# Tuning a minibinder against a Lactobacillaceae putative 2'-deoxynucleoside 5'-phosphate N-hydrolase 1

Target sequence: MKFPMRIYFSGSIRGSEEDVKIYHKLIAALQNYGDVLTEHLGRHLLTAKGQSHFSDKFVHDRDIGWLKSSDLIVADTSIPSLGVGYELAYAEQLQIPAIVLNNPKHKNLSAMIKGSQYFNYHQYHNTSEAIEIINQEVPKYQKQIKR

Starting binder: MPDDPDPDEQWDLIVRGVEELIEKHPDWDSAIADVRERMAAAPSKYERGVHYQALLQLEGYKAAEEQ

Here is the predicted structure of the unmutated complex.
Amino acid sequence: MKFPMRIYFSGSIRGSEEDVKIYHKLIAALQNYGDVLTEHLGRHLLTAKGQSHFSDKFVHDRDIGWLKSSDLIVADTSIPSLGVGYELAYAEQLQIPAIVLNNPKHKNLSAMIKGSQYFNYHQYHNTSEAIEIINQEVPKYQKQIKR
Amino acid sequence: MPDDPDPDEQWDLIVRGVEELIEKHPDWDSAIADVRERMAAAPSKYERGVHYQALLQLEGYKAAEEQ
Repeated sequence: MKFPMRIYFSGSIRGSEEDVKIYHKLIAALQNYGDVLTEHLGRHLLTAKGQSHFSDKFVHDRDIGWLKSSDLIVADTSIPSLGVGYELAYAEQLQIPAIVLNNPKHKNLSAMIKGSQYFNYHQYHNTSEAIEIINQEVPKYQKQIKR
Repeated sequence: MPDDPDPDEQWDLIVRGVEELIEKHPDWDSAIADVRERMAAAPSKYERGVHYQALLQLEGYKAAEEQ
């Protein structure tokens, strides 16, 4: 029996409410192809006593653990983020395939990402276009799952 | 089950599912086992996705207590 593809979704945590809505739509599109690992559908974790914040160590270790367990990384780089850049570099070192989705409204995607030959890089200008890219590119990786 | 709901509504379903599982179970392992069963029985990719996200939340709670 074949396991579902595991997809890590990476995006900036510093986006506006509108950016969060875009991420939710991208994540929903990815859910058609596998199980999505991401903090972007989760808000702050709730406890019996209210919301709590995880330590930096916990967040780092959890997210890297998710990334390491993934068959595919999908990153939105439209909003500059050290975290997204770190995760993409980590994925390259581990040779985990990575799709990079970038809305060029900021114009300043780092040469460290844009200049790499490793990433499956695509620009988009609206959410419908990003979803089309997901539907076009993600299936190519489903054949390659060895698990 | 209905057609896929608005993605923004998915978060509300996840939160309610997590709260229900926490209320129902005496420990994290029992809640996690329950949501894994719900995932396996899910009739749609959307419902599976909601349960999977609830699973990630529960695993986060468990891991946070074990740190």

All structures and outcomes here are computed predictions, with nothing measured in a lab.

## Round 1

How would W11N change the starting binder's engagement with the target?

Prediction: It strengthens engagement. In the binder's first helix, tryptophan lies against target L41, G42 and R43, whereas asparagine hydrogen-bonds to the G42 backbone. Binder V15 and V18 now reach target L45, so shedding bulk may let the helix settle closer. This variant becomes the current lead.

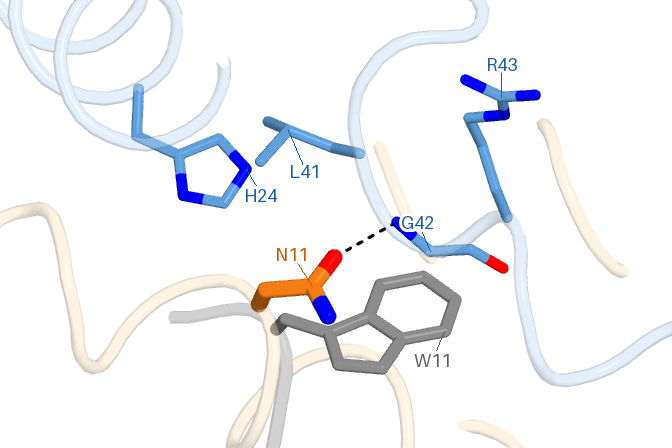
W11N beside target H24, L41, G42 and R43, with the old side chain gray, the new one orange and target residues blue. Throughout, dashed lines are the polar contacts of just the one model drawn; the discussion ignores those that don't recur across predictions.

## Round 2

Would swapping in Y52F and G60T be an upgrade for binding?

Prediction: Yes, an upgrade. Both sit in the binder's third helix. Phenylalanine gives up tyrosine's hydrogen bond to target R6 but still covers target D35, V36 and L37. Threonine rests against target F54, F58 and R62, where glycine offered almost nothing. Filling that space plausibly helps, though neither substitution is tested alone. Both carry forward.

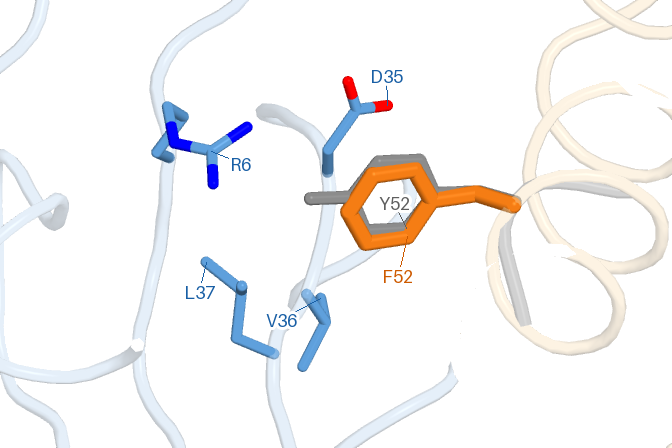
Y52F with target R6, D35, V36 and L37.

## Round 3

Does the Q10R, E19K variant bind more tightly than the current lead?

Prediction: No, less tightly. Arginine trades a hydrogen bond to target Q31 for a salt bridge to target E39, and lysine meets target A48. The binder shifts, losing its N11 hydrogen bond and I14's contact with target L41, which may outweigh the new charge pair. The lead stays, as after any round without a gain.

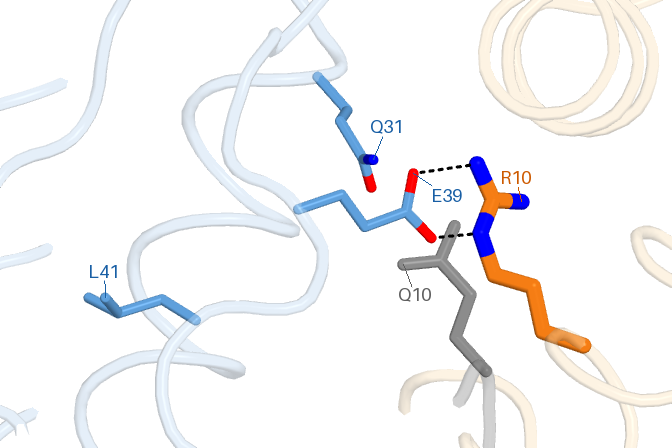
Q10R with target Q31, E39 and L41.

## Round 4

Would L56Y with Q57E likely compromise the binder's hold?

Prediction: Yes, likely severely. Tyrosine still touches target L37 and W66, while glutamate moves position 57's backbone hydrogen bond from target L41 to R43. Binder Q53 loses its bond to target V36. Crowding by the ring or a poorly placed charge could be responsible.

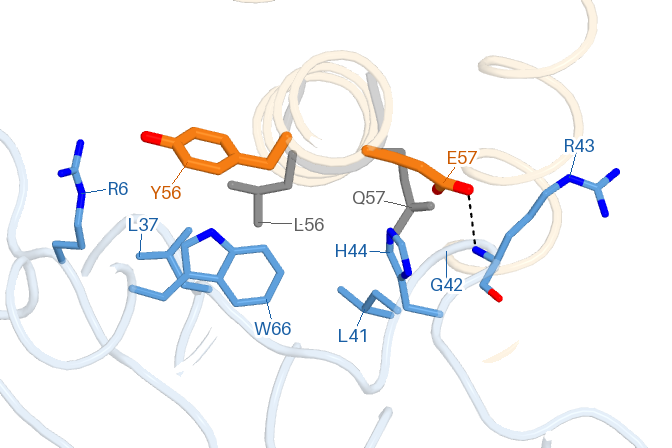
L56Y and Q57E with target L37, L41, G42, R43 and W66.

## Round 5

How would E19D with L56P change engagement?

Prediction: It weakens engagement greatly. No reliable bound arrangement emerges. Binder E19 only grazes target H44, so suspicion falls on proline, which tends to break helices and displaces the leucine lying against target L37 and W66.

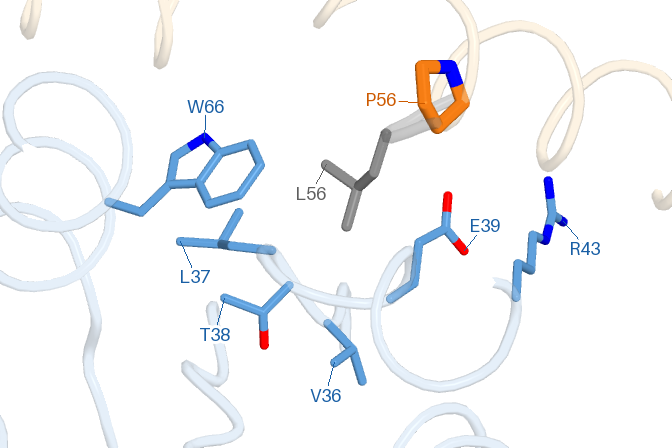
L56P with target V36, L37, T38 and W66.

## Round 6

Suppose Y61F is swapped in. Is that an upgrade for binding?

Prediction: No, more of a wash. The ring keeps target L46 and exchanges target F54 for L45 and K49. The hydroxyl appears dispensable here, but the lead retains tyrosine.

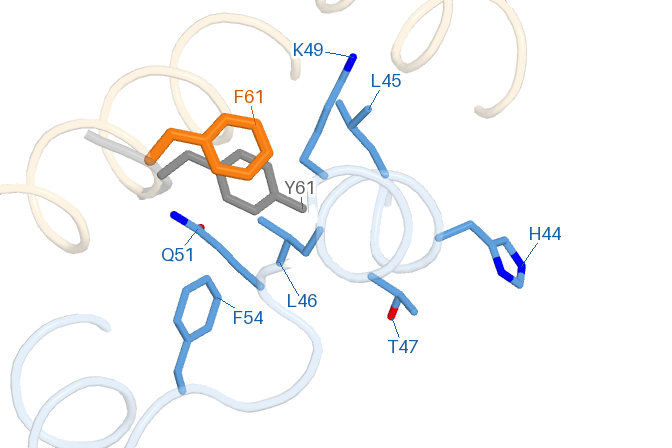
Y61F with target L45, L46, K49 and F54.

## Round 7

Does the L56K, Q67R variant bind more tightly than the current lead?

Prediction: No, far less tightly. The complex cannot be modelled with confidence. Lysine would bring charge to the nonpolar patch of target L37 and W66, a likely penalty, although replacing the binder's terminal glutamine beside target F58 may contribute.

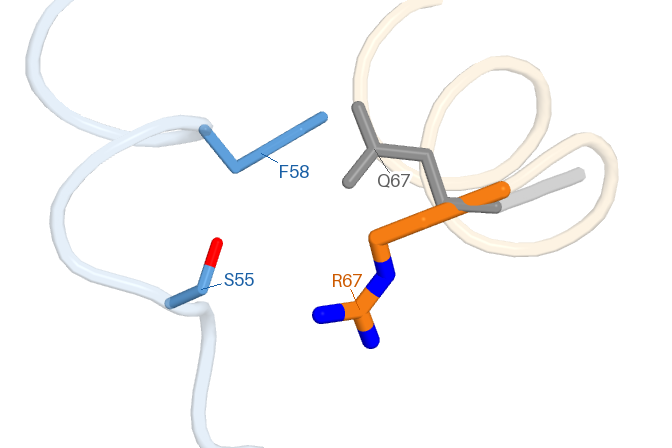
Q67R with target S55 and F58.

## Round 8

Would F52L likely compromise the binder's hold?

Prediction: Yes, likely by a wide margin. Phenylalanine spans D35, V36 and L37 on a target strand, while leucine reaches only D35. Being hydrophobic seems insufficient without the ring's broad face.

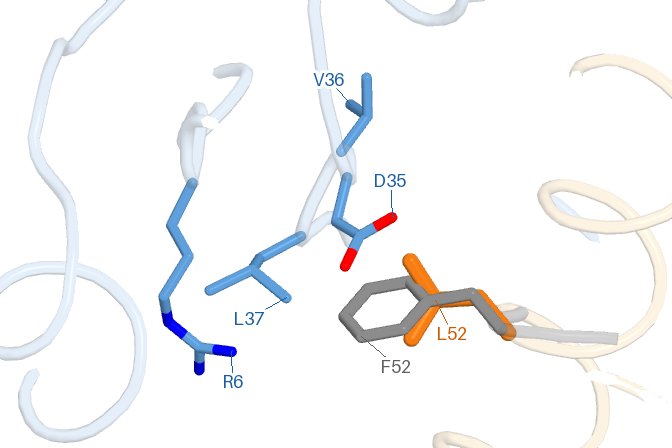
F52L with target R6, D35, V36 and L37.

## Round 9

How would R48K change engagement?

Prediction: It weakens engagement sharply. Arginine, in the binder's third helix, forms a salt bridge with target D35. Lysine keeps the charge but finds no lasting partner, and several contacts elsewhere lapse. Arginine's longer reach and forked tip may suit this site better.

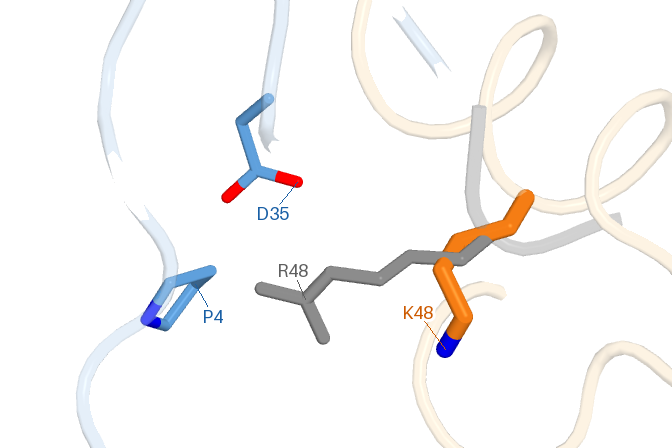
R48K with target P4 and D35.

## Round 10

Would swapping in Q10Y and R48K together be an upgrade for binding?

Prediction: No, a major downgrade. Tyrosine preserves the hydrogen bond to target Q31 and adds contact with target L41, and this time lysine does pair with target D35. These contacts do not explain the loss. With round 9, they suggest that a salt bridge alone cannot reproduce what arginine provides.

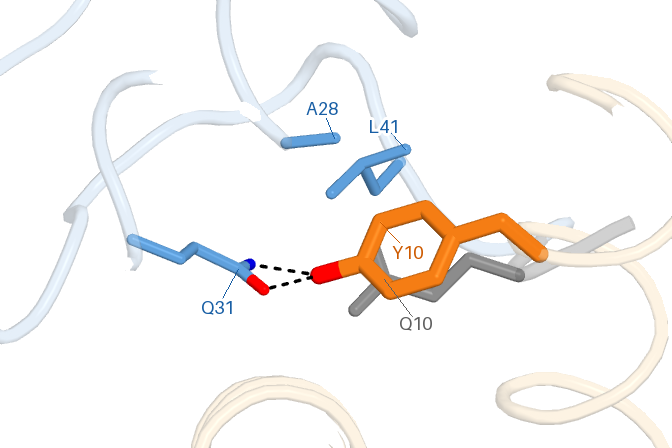
Q10Y with target A28, Q31 and L41.

## Round 11

Does the V18A variant bind more tightly than the current lead?

Prediction: No, less tightly. Valine has no persistent target contact in the lead, whereas alanine touches target L45. Binder P7, V15 and Y61 each lose a contact while others form, leaving the cause unclear.

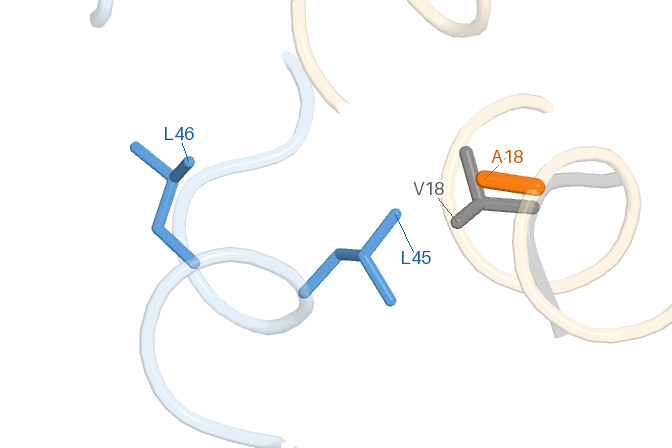
V18A with target L45 and L46.

## Round 12

Would G49A with Q57I likely compromise the binder's hold?

Prediction: Unlikely; the hold would probably tighten. Alanine meets target Q31, which glycine only brushes, and generally steadies helices. Isoleucine gives up glutamine's hydrogen bond to the target L41 backbone and nestles against target L45 and L46, a good nonpolar match. Binder Q53 switches its bonding from the backbone of target V36 to those of T38 and L41. The pair shares the credit and enters the lead.

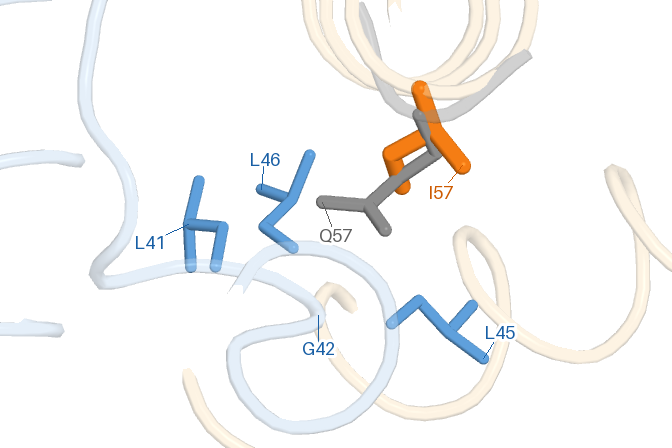
Q57I with target L41, G42, L45 and L46.

## Round 13

How would R48L with L56N change engagement?

Prediction: It weakens engagement drastically. Leucine at 48 cannot form the salt bridge to target D35, and the small, polar asparagine scarcely reaches target L37 and W66. Two apparent anchors go at once, so their costs cannot be separated.

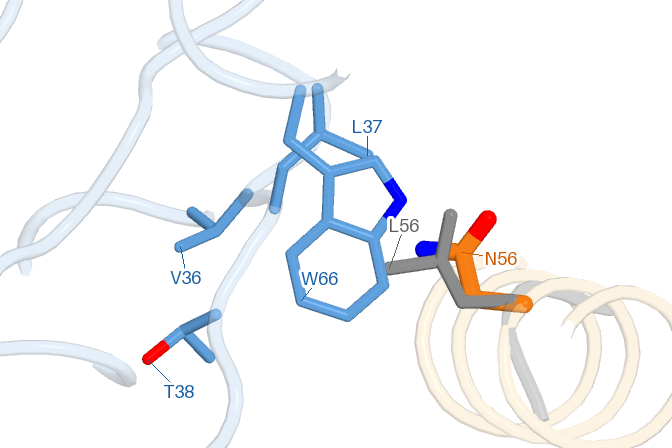
L56N with target V36, L37, T38 and W66.

## Round 14

Suppose A49N and L56E are swapped in. Is that an upgrade for binding?

Prediction: No, a downgrade. Asparagine still touches target Q31, but glutamate keeps only target L37 and loses W66. Binder I57 also slips off target L46. Charge on a nonpolar patch is a plausible cause, though the drop is milder than with the other position 56 variants.

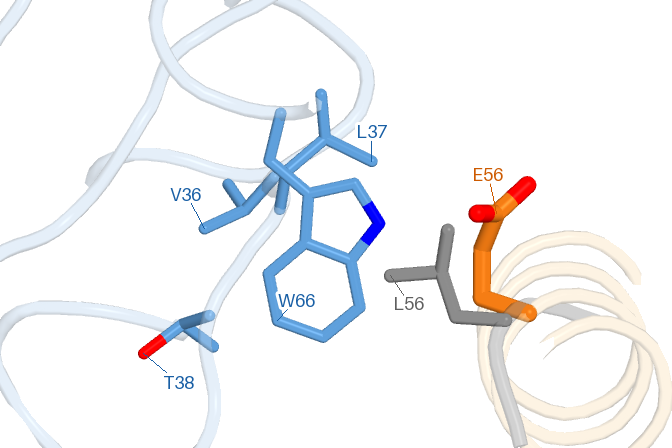
L56E with target V36, L37, T38 and W66.

## Round 15

Does the F52R variant bind more tightly than the current lead?

Prediction: No, much less tightly. Arginine gains a salt bridge to target D35, but binder R48 loses its own. The new charge also sits near the positive target R6, and the ring's cover of target V36 and L37 disappears. As in round 8, an aromatic seems preferable.

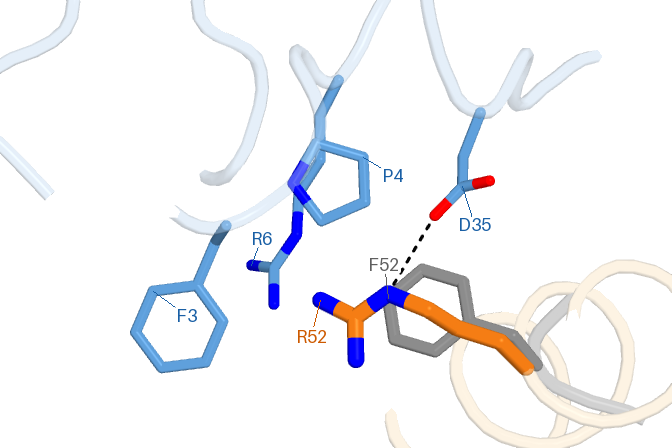
F52R with target F3, P4, R6 and D35, the old binder overlaid on the new pose.

## Round 16

Would T60A with Y61F likely compromise the binder's hold?

Prediction: Yes, likely to a large degree. No dependable pose is found. Alanine would leave space where threonine touches target L46, F54, F58 and R62. Y61F was neutral earlier, which points toward T60A, but in this lead Y61 hydrogen-bonds to the target L45 backbone, so its hydroxyl may now matter.

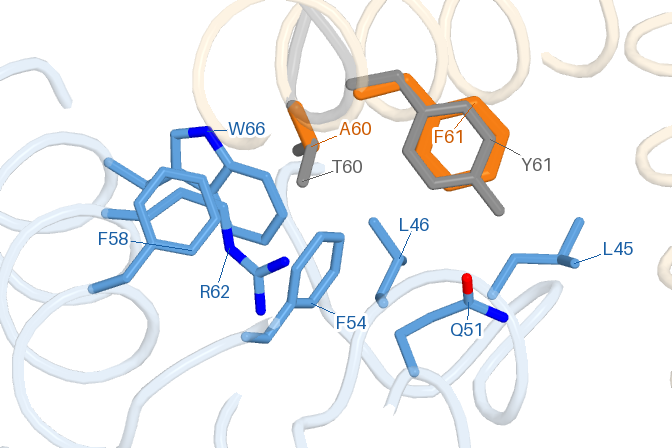
T60A and Y61F with target L45, L46, F54, F58 and R62, the variant overlaid on the earlier design's pose.

## Round 17

How would P7L change engagement?

Prediction: It leaves engagement about the same. Near the start of the binder's first helix, proline touches target H24 and K25, while leucine keeps only K25. This spot seems tolerant, and proline stays.

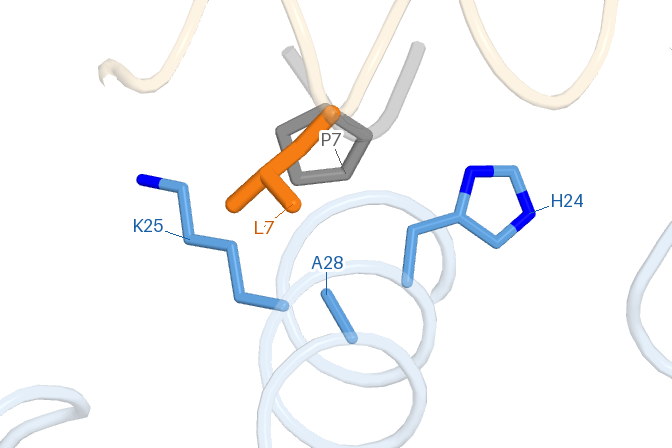
P7L with target H24, K25 and A28.

## Round 18

Would swapping in N11L and Q53K be an upgrade for binding?

Prediction: No, a steep downgrade. Neither side chain keeps its predecessor's hydrogen bonds to the target backbone at G42, T38 or L41. The binder shifts, placing leucine against target H40, F54 and R62, and lysine by target L37 and W66 with a salt bridge to E39. Binder D8 and Q10 lose their hydrogen bonds too, suggesting that the replaced amides help set the alignment.

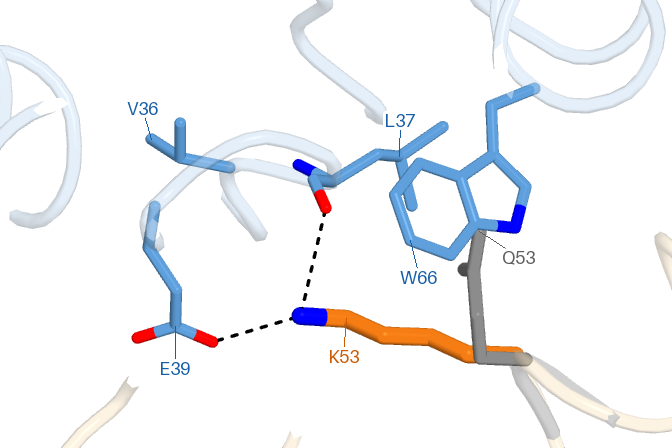
Q53K with target V36, L37, E39 and W66, the old binder overlaid on the new pose.

## The best design

The round 12 lead carries W11N, G49A, Y52F, Q57I and G60T. Its interface is confidently modelled, and it is predicted to bind far better than the starting design.

Final sequence: MPDDPDPDEQNDLIVRGVEELIEKHPDWDSAIADVRERMAAAPSKYERAVHFQALLILETYKAAEEQ

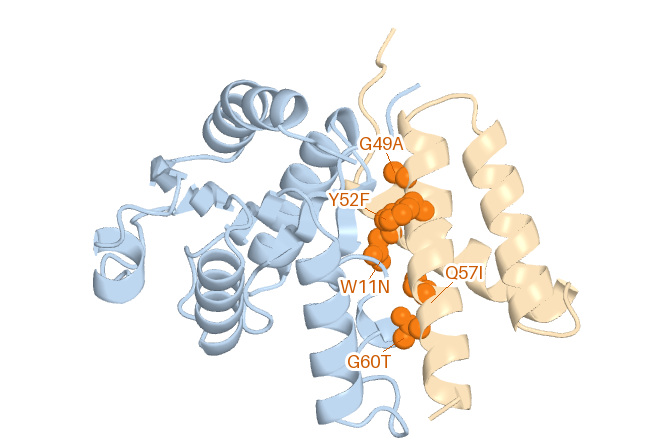
The final complex, with the target pale blue, the binder pale orange and the changed side chains as orange spheres.

## What this target wants

The predictions favor a binder whose third helix carries most of the interface. Single substitutions give the clearest evidence, supporting arginine at 48 for target D35 and an aromatic ring at 52 over target D35, V36 and L37.

Paired substitutions support leucine at binder position 56 against target L37 and W66, isoleucine at 57 against target L45 and L46, threonine at 60 beside target F54 and F58, and alanine at 49 by target Q31. Around this largely nonpolar core, binder N11 and Q53 supply amides that bond to the target's backbone.

The predictions disfavor lysine at binder position 48, leucine or arginine at 52, and alanine at 18. Every replacement of binder L56 also fares worse, though always alongside another substitution. New salt bridges are a poor trade when they come with a shifted pose or the loss of established contacts.